The starting design is a 64-residue minibinder that sits against an exosome protein from a Euryarchaeota archaeon. Its three strands, one helix and a loop meet a patch of target strands and the loops beside them.

Target sequence: MADDRFTVRVHVSAVDDVTVLHEALLAWLGEVNVERTSYASHAGPTMLTLSVELRRKADLRRAWSGLDEAALNTLLAEVGERLDDEGGLHFRVDLDRLVAGSVVLAAPGAPRSAKVRCKVAVYPGQTAEERLGAMIAFALQQTR

Starting design: MKKKEWDVPFEYEDENGEIKLYAVELQLTDVEIYDVKLVTRLAKEKTGLKKVEIDQVLDNGKEV

Folding the sequences together gives this model.
Amino acid sequence: MADDRFTVRVHVSAVDDVTVLHEALLAWLGEVNVERTSYASHAGPTMLTLSVELRRKADLRRAWSGLDEAALNTLLAEVGERLDDEGGLHFRVDLDRLVAGSVVLAAPGAPRSAKVRCKVAVYPGQTAEERLGAMIAFALQQTR
Amino acid sequence: MKKKEWDVPFEYEDENGEIKLYAVELQLTDVEIYDVKLVTRLAKEKTGLKKVEIDQVLDNGKEV
């Protein structure tokens, strides 16, 4: 049984304030659970991520509606280019702009970003690209 | 061009095909951090991992 997912991941650098990043995620996504997870590095420090996983339709709509109009237009045009082998749509949000309260696409090659993946249920007769495109178009319609 | 030390998180595929998260410290200039091909090659060389996808390049606070 397929279900919808919208995930956001942020790596916390040694010079970042984790509380500032945590609050930036809440400002975008609302009252959601932000999970803090550590992971290993090669002969270096333990690393930290902040992540959010959204599964409810209302939460996904809020997340999509938070992106600015330019980001939504770009993603709508580029859905097919951004799909992984499992039908998940990938993109990155500019982290400094997110901290400042704006949800915009990261520049290509930007070293700091929030990584986003969105996968939606696909039923017989549909493609992931069609379903994701419809979701983005709905969000774009809401921004006017 | 002055090299600094950066923490470089990345994803890799383990021998079972599972995606895993790891990181490496690399010495790079402020220009080289934008060169994804170079950063990927260096991460592979230092860790011995083959299927590496760079996630970010993070300032680790060791140089100004």

All structures here are computed, and every change in binding is a prediction rather than a measurement.

The binder's first two strands lie against the target's Arg9, His11 and Met47 and the stretch from Tyr39 to His42, which the helix also touches. The third strand reaches the target's Arg92 and Pro111. Each design below mutates the binder and is compared with the parent sequence, meaning the best design so far.

## Design 1: K46H

The binder's Lys46, in the helix, hydrogen bonds through its backbone to the target's His42. Does K46H bring about stronger predicted binding than the parent sequence has?

Result: No, predicted binding about matches the parent's. Histidine keeps the bond, probably because it needs no particular side chain. The binder's Pro9 loses contact with the target's Tyr39 at no evident cost.

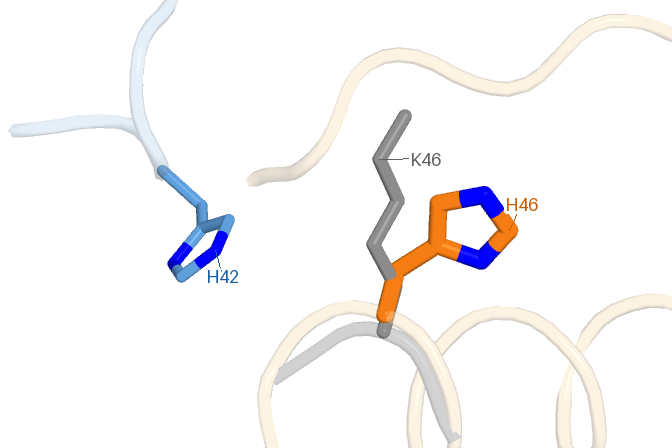
K46H beside the target's His42, with the old side chain in gray, the new one in orange and target residues in blue. Only one of the repeated predictions is pictured each time, with dashes for its possible hydrogen bonds; the description keeps to bonds found in a majority of the models.

## Design 2: P9H

The binder's Pro9, in the first strand, rests against the target's His11 and Tyr39. Should the P9H variant be expected to bind worse than the parent sequence?

Result: Yes, it is predicted to bind far worse. No reliable bound structure emerges, so there are no new contacts to read. An imidazole ring may be too large for the space that compact proline fills.

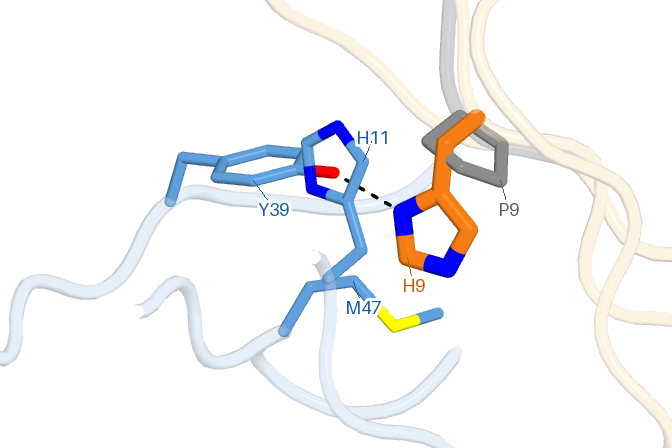
P9H with the target's His11, Tyr39 and Met47.

## Design 3: P9K

Here lysine replaces the same proline next to the target's His11 and Tyr39. Should P9K be avoided?

Result: Yes, predicted binding drops sharply, and the binder's placement is uncertain. Lysine, like histidine, takes more room than proline, and its positive charge may also suit poorly a surface bearing the target's Arg9.

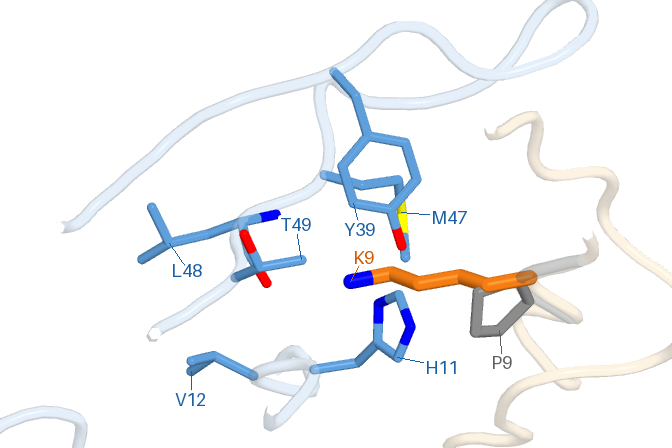
P9K laid onto the earlier design's pose, with target residues including His11, Tyr39 and Met47.

## Design 4: P9A+Q56E

The binder's Pro9 touches the target's His11 and Tyr39. Its Gln56, in the third strand, touches that same histidine and hydrogen bonds to the backbone of the target's Ser113. Is P9A+Q56E a predicted gain in affinity?

Result: Yes, computed affinity improves, and this becomes the parent sequence. Ala9 keeps only the His11 contact. Glu56 forms a salt bridge with the target's Arg92, lies against its His11 and Pro111, and hydrogen bonds to its Ser113 and the backbone of its Arg112. The binder's Asp55 gains a salt bridge to the target's Lys115, while the binder's Ile33 and Val57 loosen from Pro111. Added negative charge plausibly suits this basic patch, but neither mutation is tested alone.

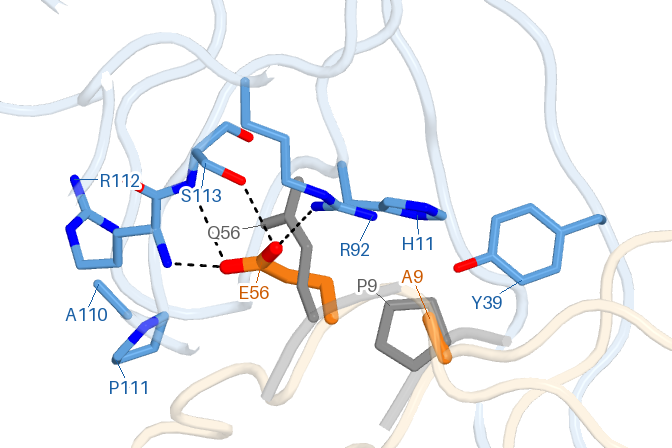
P9A+Q56E with target residues including His11, Tyr39, Arg92, Pro111 and Ser113.

## Design 5: I19E

The binder's Ile19, in the second strand, has no consistent contact with the target. Is the I19E variant predicted to be a stronger binder than the parent sequence?

Result: No, the two come out about equivalent, and the parent stays. Glu19 makes no lasting contact either, suggesting that an acid adds little without a partner in reach.

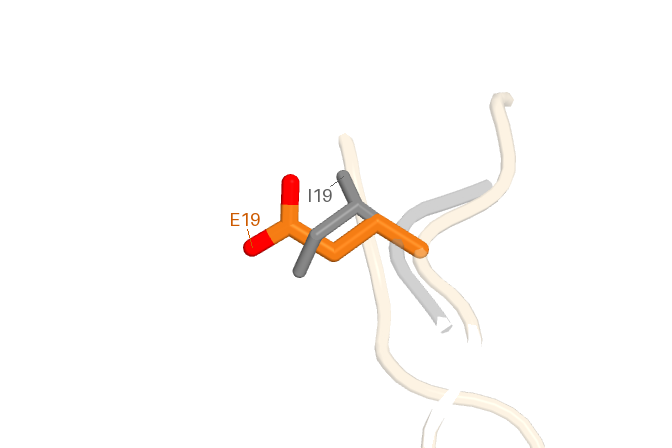
I19E, with no target residue close enough to be drawn.

## Design 6: L21I

The binder's Leu21, in the second strand, nestles against the target's Arg9, His11 and Tyr39. Where does L21I stand relative to the parent sequence in predicted binding?

Result: Behind the parent. Isoleucine touches the same residues, but the binder's Ala23 loses the target's Met47, and contacts gained elsewhere do not compensate. Branching closer to the backbone may subtly alter how the strand sits.

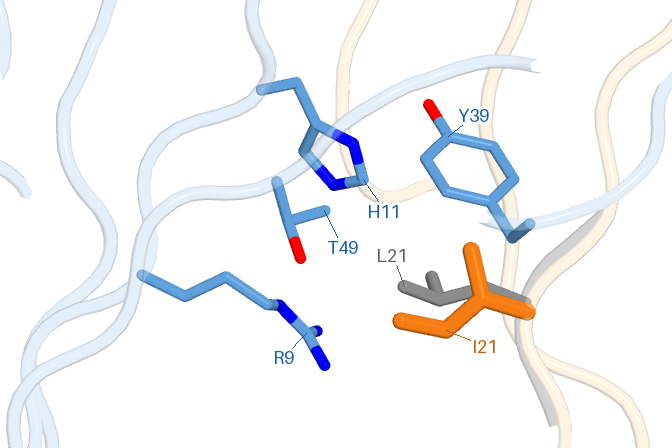
L21I with the target's Arg9, His11, Tyr39 and Thr49.

## Design 7: Y22F+A23E

The binder's Tyr22 lies along the target's Ala40, Ser41 and His42, hydrogen bonding to the last. Its neighbor Ala23 touches the target's Ser41 and Met47 and pairs backbone to backbone with His42. Does Y22F+A23E strengthen predicted binding?

Result: No, predicted binding weakens greatly, and no dependable complex is found. The pair removes a hydroxyl and puts a larger, charged group where the backbones meet. Either change could contribute.

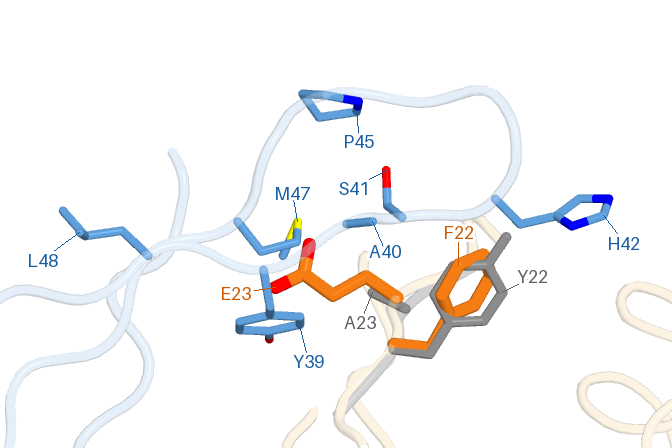
Y22F+A23E laid onto the earlier design's pose, with target residues including Ala40, Ser41, His42 and Met47.

## Design 8: T47N

The binder's Thr47, in the helix, leans on the target's His42. Is T47N expected to bind worse than the parent sequence?

Result: Yes, far worse in the prediction. Asparagine only grazes His42, and the binder's Tyr22 and Lys46 both lose their hydrogen bonds to it. The binder's Glu56 also loses its bond to the target's Ser113. Threonine's branched shape and methyl group may help seat the histidine among its partners.

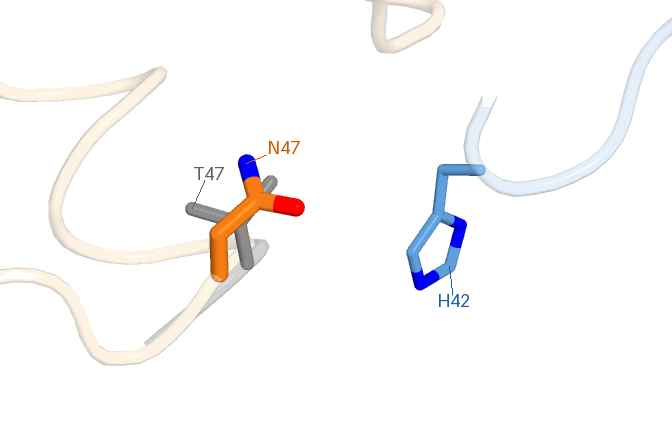
T47N beside the target's His42.

## Design 9: Y22W

The binder's Tyr22 covers the target's Ala40 through His42 and hydrogen bonds to that histidine. Should Y22W be avoided?

Result: Yes, modelled binding drops. Tryptophan still touches Ser41 and His42, but the Ala40 contact and the hydrogen bond go, as does the bond from the binder's Lys46 to His42. A larger ring apparently cannot reproduce tyrosine's fit.

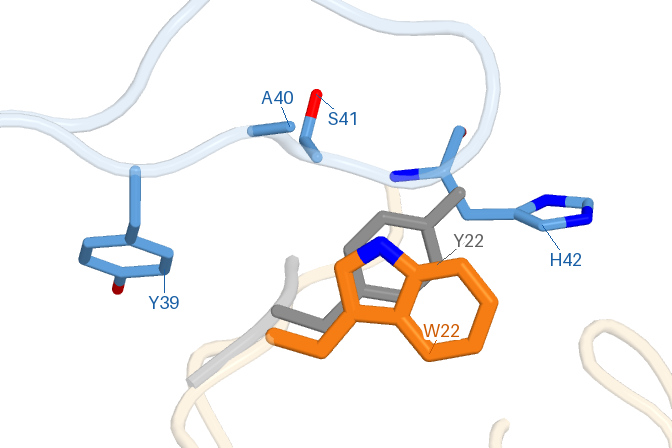
Y22W with the target's Tyr39, Ala40, Ser41 and His42.

## Design 10: Y22V

Valine now replaces the tyrosine along the target's Ala40 to His42. Is Y22V predicted to be a gain-of-affinity mutation?

Result: No, it reduces predicted affinity. Valine merely brushes the target's Tyr39 through His42, and the binder's Asp7 and Val24 lose the target's Met47 and His42, respectively. Though some contacts form elsewhere, valine seems too short to cover this loop.

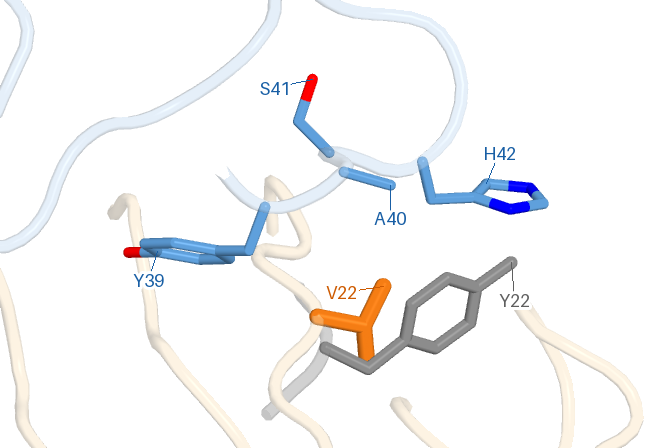
Y22V with the target's Tyr39, Ala40, Ser41 and His42.

## Design 11: Y22E

Glutamate takes the place of the same tyrosine, which hydrogen bonds to the target's His42. Is the Y22E variant a stronger predicted binder than the parent sequence?

Result: No, it is predicted to be weaker. Glu22 touches the target's Ser41 and His42 and bonds to the histidine's backbone. The binder's Ala23 trades its backbone pairing with His42 for a bond to Ser41. Taken together, the replacements suggest that the site favors tyrosine's particular shape and hydrogen bonding.

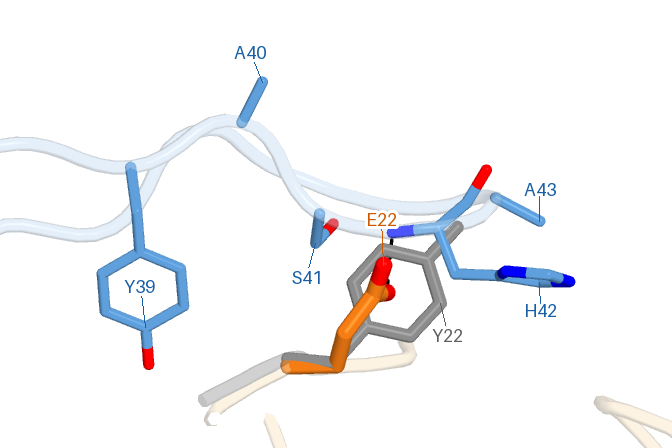
Y22E with the target's Tyr39 through Ala43.

## Design 12: A23V

The binder's Ala23 sits against the target's Ser41 and Met47, its backbone paired with the target's His42. Where does A23V stand against the parent sequence in computed binding?

Result: Far behind, with no trustworthy bound arrangement. Even valine's modest extra bulk may hold the backbones too far apart to pair.

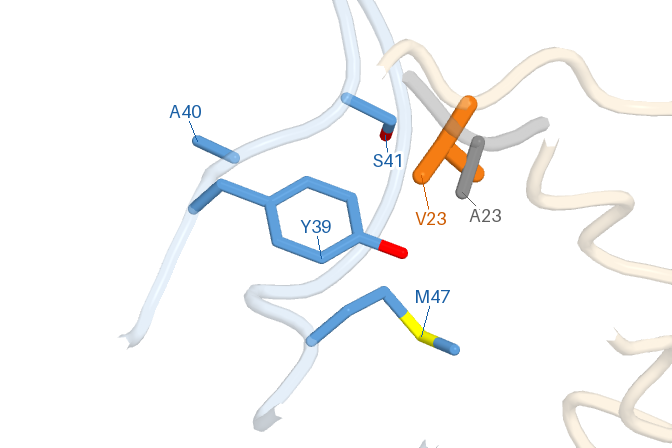
A23V with the target's Tyr39, Ala40, Ser41 and Met47.

## Design 13: V24L+Y34Q

The binder's Val24 touches the target's His42, and its Tyr34, in a loop, rests on the target's Gly109 and Pro111. Does V24L+Y34Q bring about stronger predicted binding?

Result: No, predicted binding weakens. Leu24 only skims His42, and Gln34 only skims Gly109. Salt bridges from the binder's Glu11 and Asp55 to the target's Lys115 and Arg92, respectively, also disappear. Losing an aromatic ring against proline could matter, but the two effects cannot be separated.

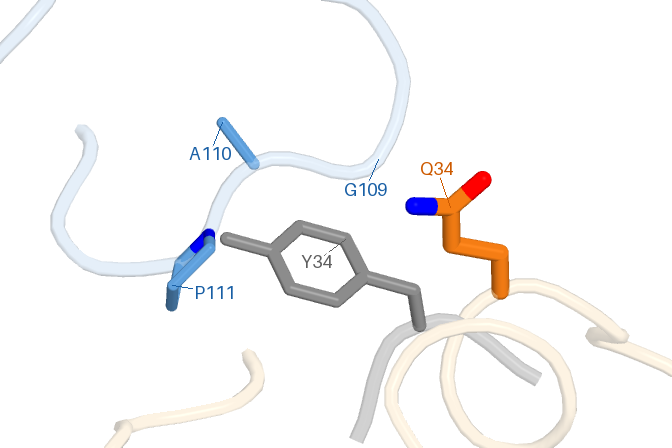
Y34Q with the target's Gly109, Ala110 and Pro111.

## Design 14: N60A

The binder's Asn60, in a loop, makes only glancing contact with the target's Ala14. Should N60A be expected to bind worse than the parent sequence?

Result: No, it is predicted to bind better and becomes the new parent. Ala60 touches Ala14 just as lightly, so the contacts do not explain the gain.

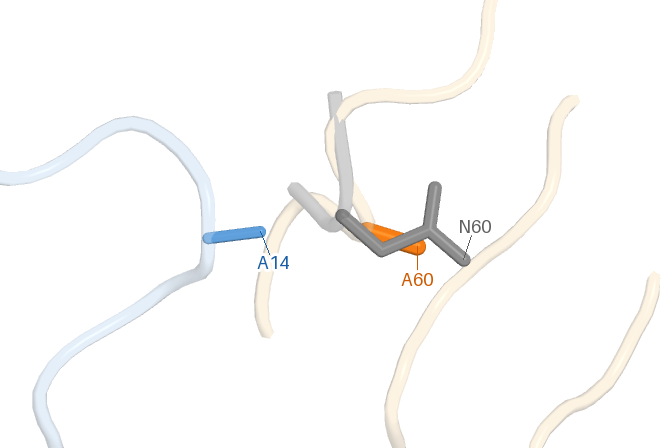
N60A near the target's Ala14.

## Design 15: I33L+L58K

The binder's Ile33, in a loop, scarcely reaches the target's Pro111, while its Leu58, in the third strand, lies on the target's His11 and Ser13. Should I33L+L58K be avoided?

Result: Yes, predicted binding falls steeply, and the complex cannot be modelled with confidence. Lysine swaps a hydrophobic contact for a positive charge near a basic surface. That makes it the likelier cause, though it is not tested alone.

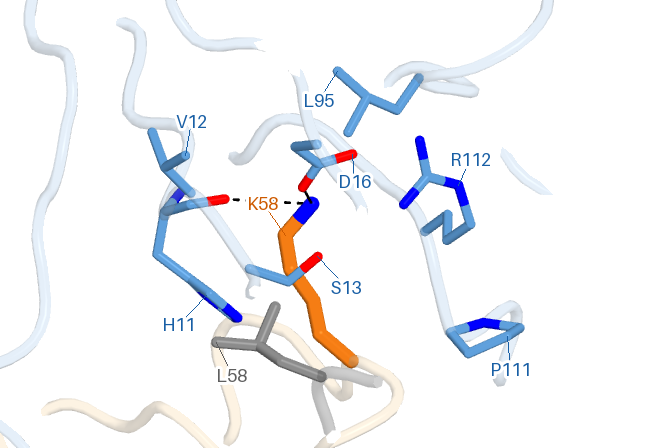
L58K with target residues including His11, Ser13, Pro111 and Arg112.

## Design 16: D55Q

The binder's Asp55, in the third strand, forms salt bridges with the target's Arg9, Arg92 and Lys115 and hydrogen bonds to its His11. Is D55Q a predicted gain in affinity?

Result: No, it greatly reduces predicted affinity, leaving no credible bound structure. Glutamine is longer and neutral, so it probably cannot hold the basic cluster as the short, charged aspartate does.

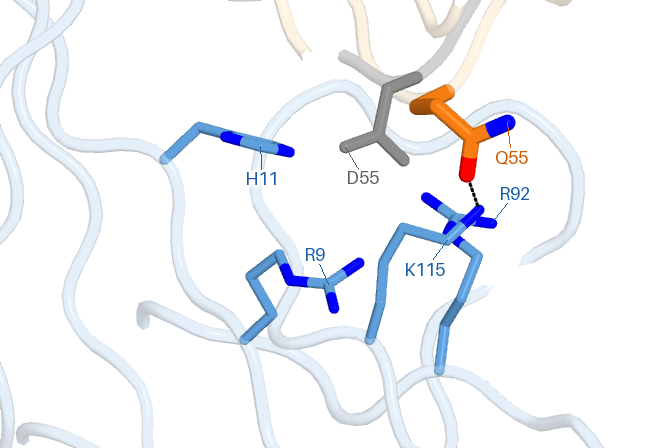
D55Q with the target's Arg9, His11, Arg92 and Lys115.

## Design 17: A23L

Leucine replaces the binder's Ala23, which touches the target's Ser41 and Met47 and pairs with the backbone of its His42. Is A23L expected to be a stronger binder than the parent sequence?

Result: No, it is predicted to be far weaker, with no settled placement. Valine and leucine branch differently yet fare alike, which points to size as the problem.

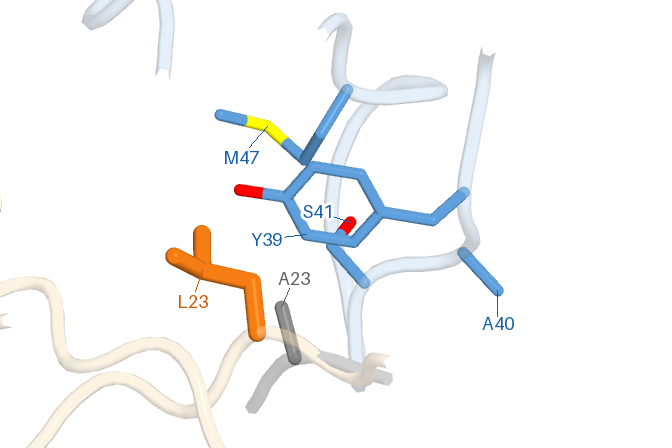
A23L with the target's Tyr39, Ala40, Ser41 and Met47.

## Design 18: A9M+L21F

The binder's Ala9 touches the target's His11, and its Leu21 touches the target's Arg9, His11 and Tyr39. Where does A9M+L21F stand relative to the parent sequence in predicted binding?

Result: Far behind, and the binder finds no convincing position. Both mutations add bulk over the same histidine, so crowding is plausible, though neither can be singled out.

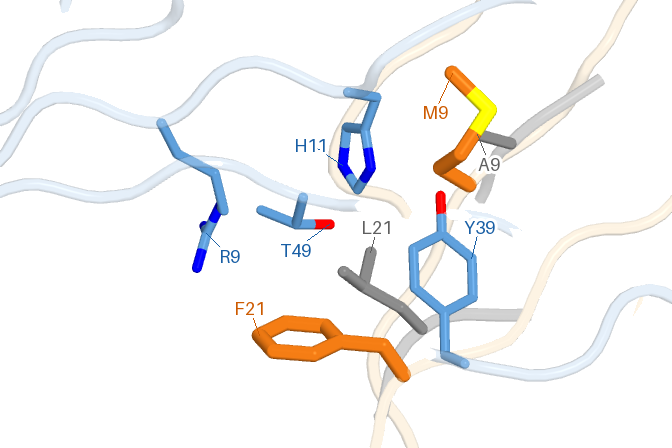
A9M+L21F with the target's Arg9, His11, Tyr39 and Thr49.

## Design 19: E5L

The binder's Glu5, in the first strand, makes no regular contact with the target. Does E5L bring about stronger predicted binding than the parent sequence has?

Result: Yes, stronger binding is predicted, and the mutation is kept. Leu5 has no steady target partner either, so contacts offer no explanation. Leucine generally suits strands better than glutamate and might steady the binder's fold.

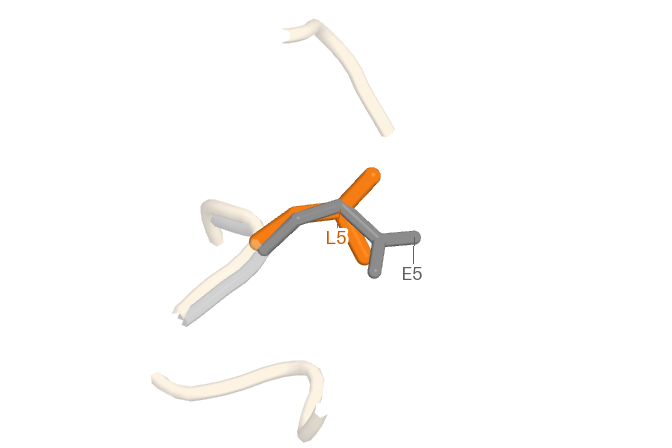
E5L, with no target residue close enough to be drawn.

## The final design

The best design carries E5L+P9A+Q56E+N60A and is predicted to bind far better than the starting design, with a confidently modelled interface.

Final sequence: MKKKLWDVAFEYEDENGEIKLYAVELQLTDVEIYDVKLVTRLAKEKTGLKKVEIDEVLDAGKEV

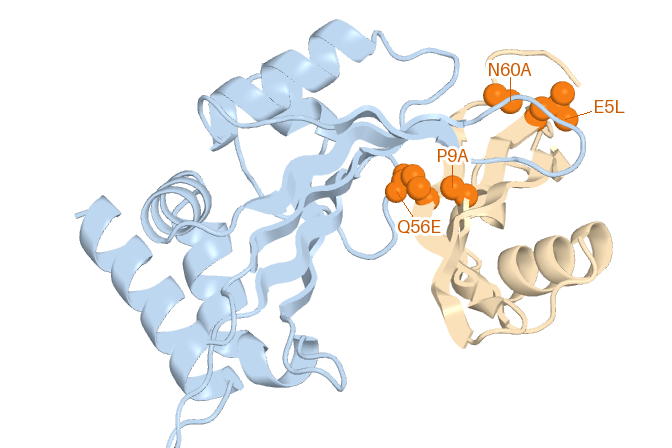
The whole final complex, with the target in pale blue, the binder in pale orange and side chains that differ from the start as orange spheres.

## What this target wants from a binder

The predictions favor acidic side chains facing the target's Arg9, Arg92 and Lys115. The binder's Asp55 is central, with Glu11 and Glu56 adding salt bridges, although Glu56 is tested only together with Ala9.

Around the target's His42, they favor Tyr22 and Thr47 on the binder, with a small Ala23 that lets the backbones pair. Over the target's His11, they favor a compact residue at binder position 9 and leucine at 21. The binder's Val24, Tyr34 and Leu58 also look worth keeping, on the weaker evidence of paired mutations. Leu5 and Ala60 improve predicted binding with little or no target contact, while binder positions 19 and 46 tolerate the changes tried.

The predictions argue against adding bulk at binder positions 9 and 23, replacing Tyr22 or Thr47, neutralizing Asp55 and, more tentatively, placing lysine near the target's basic patch.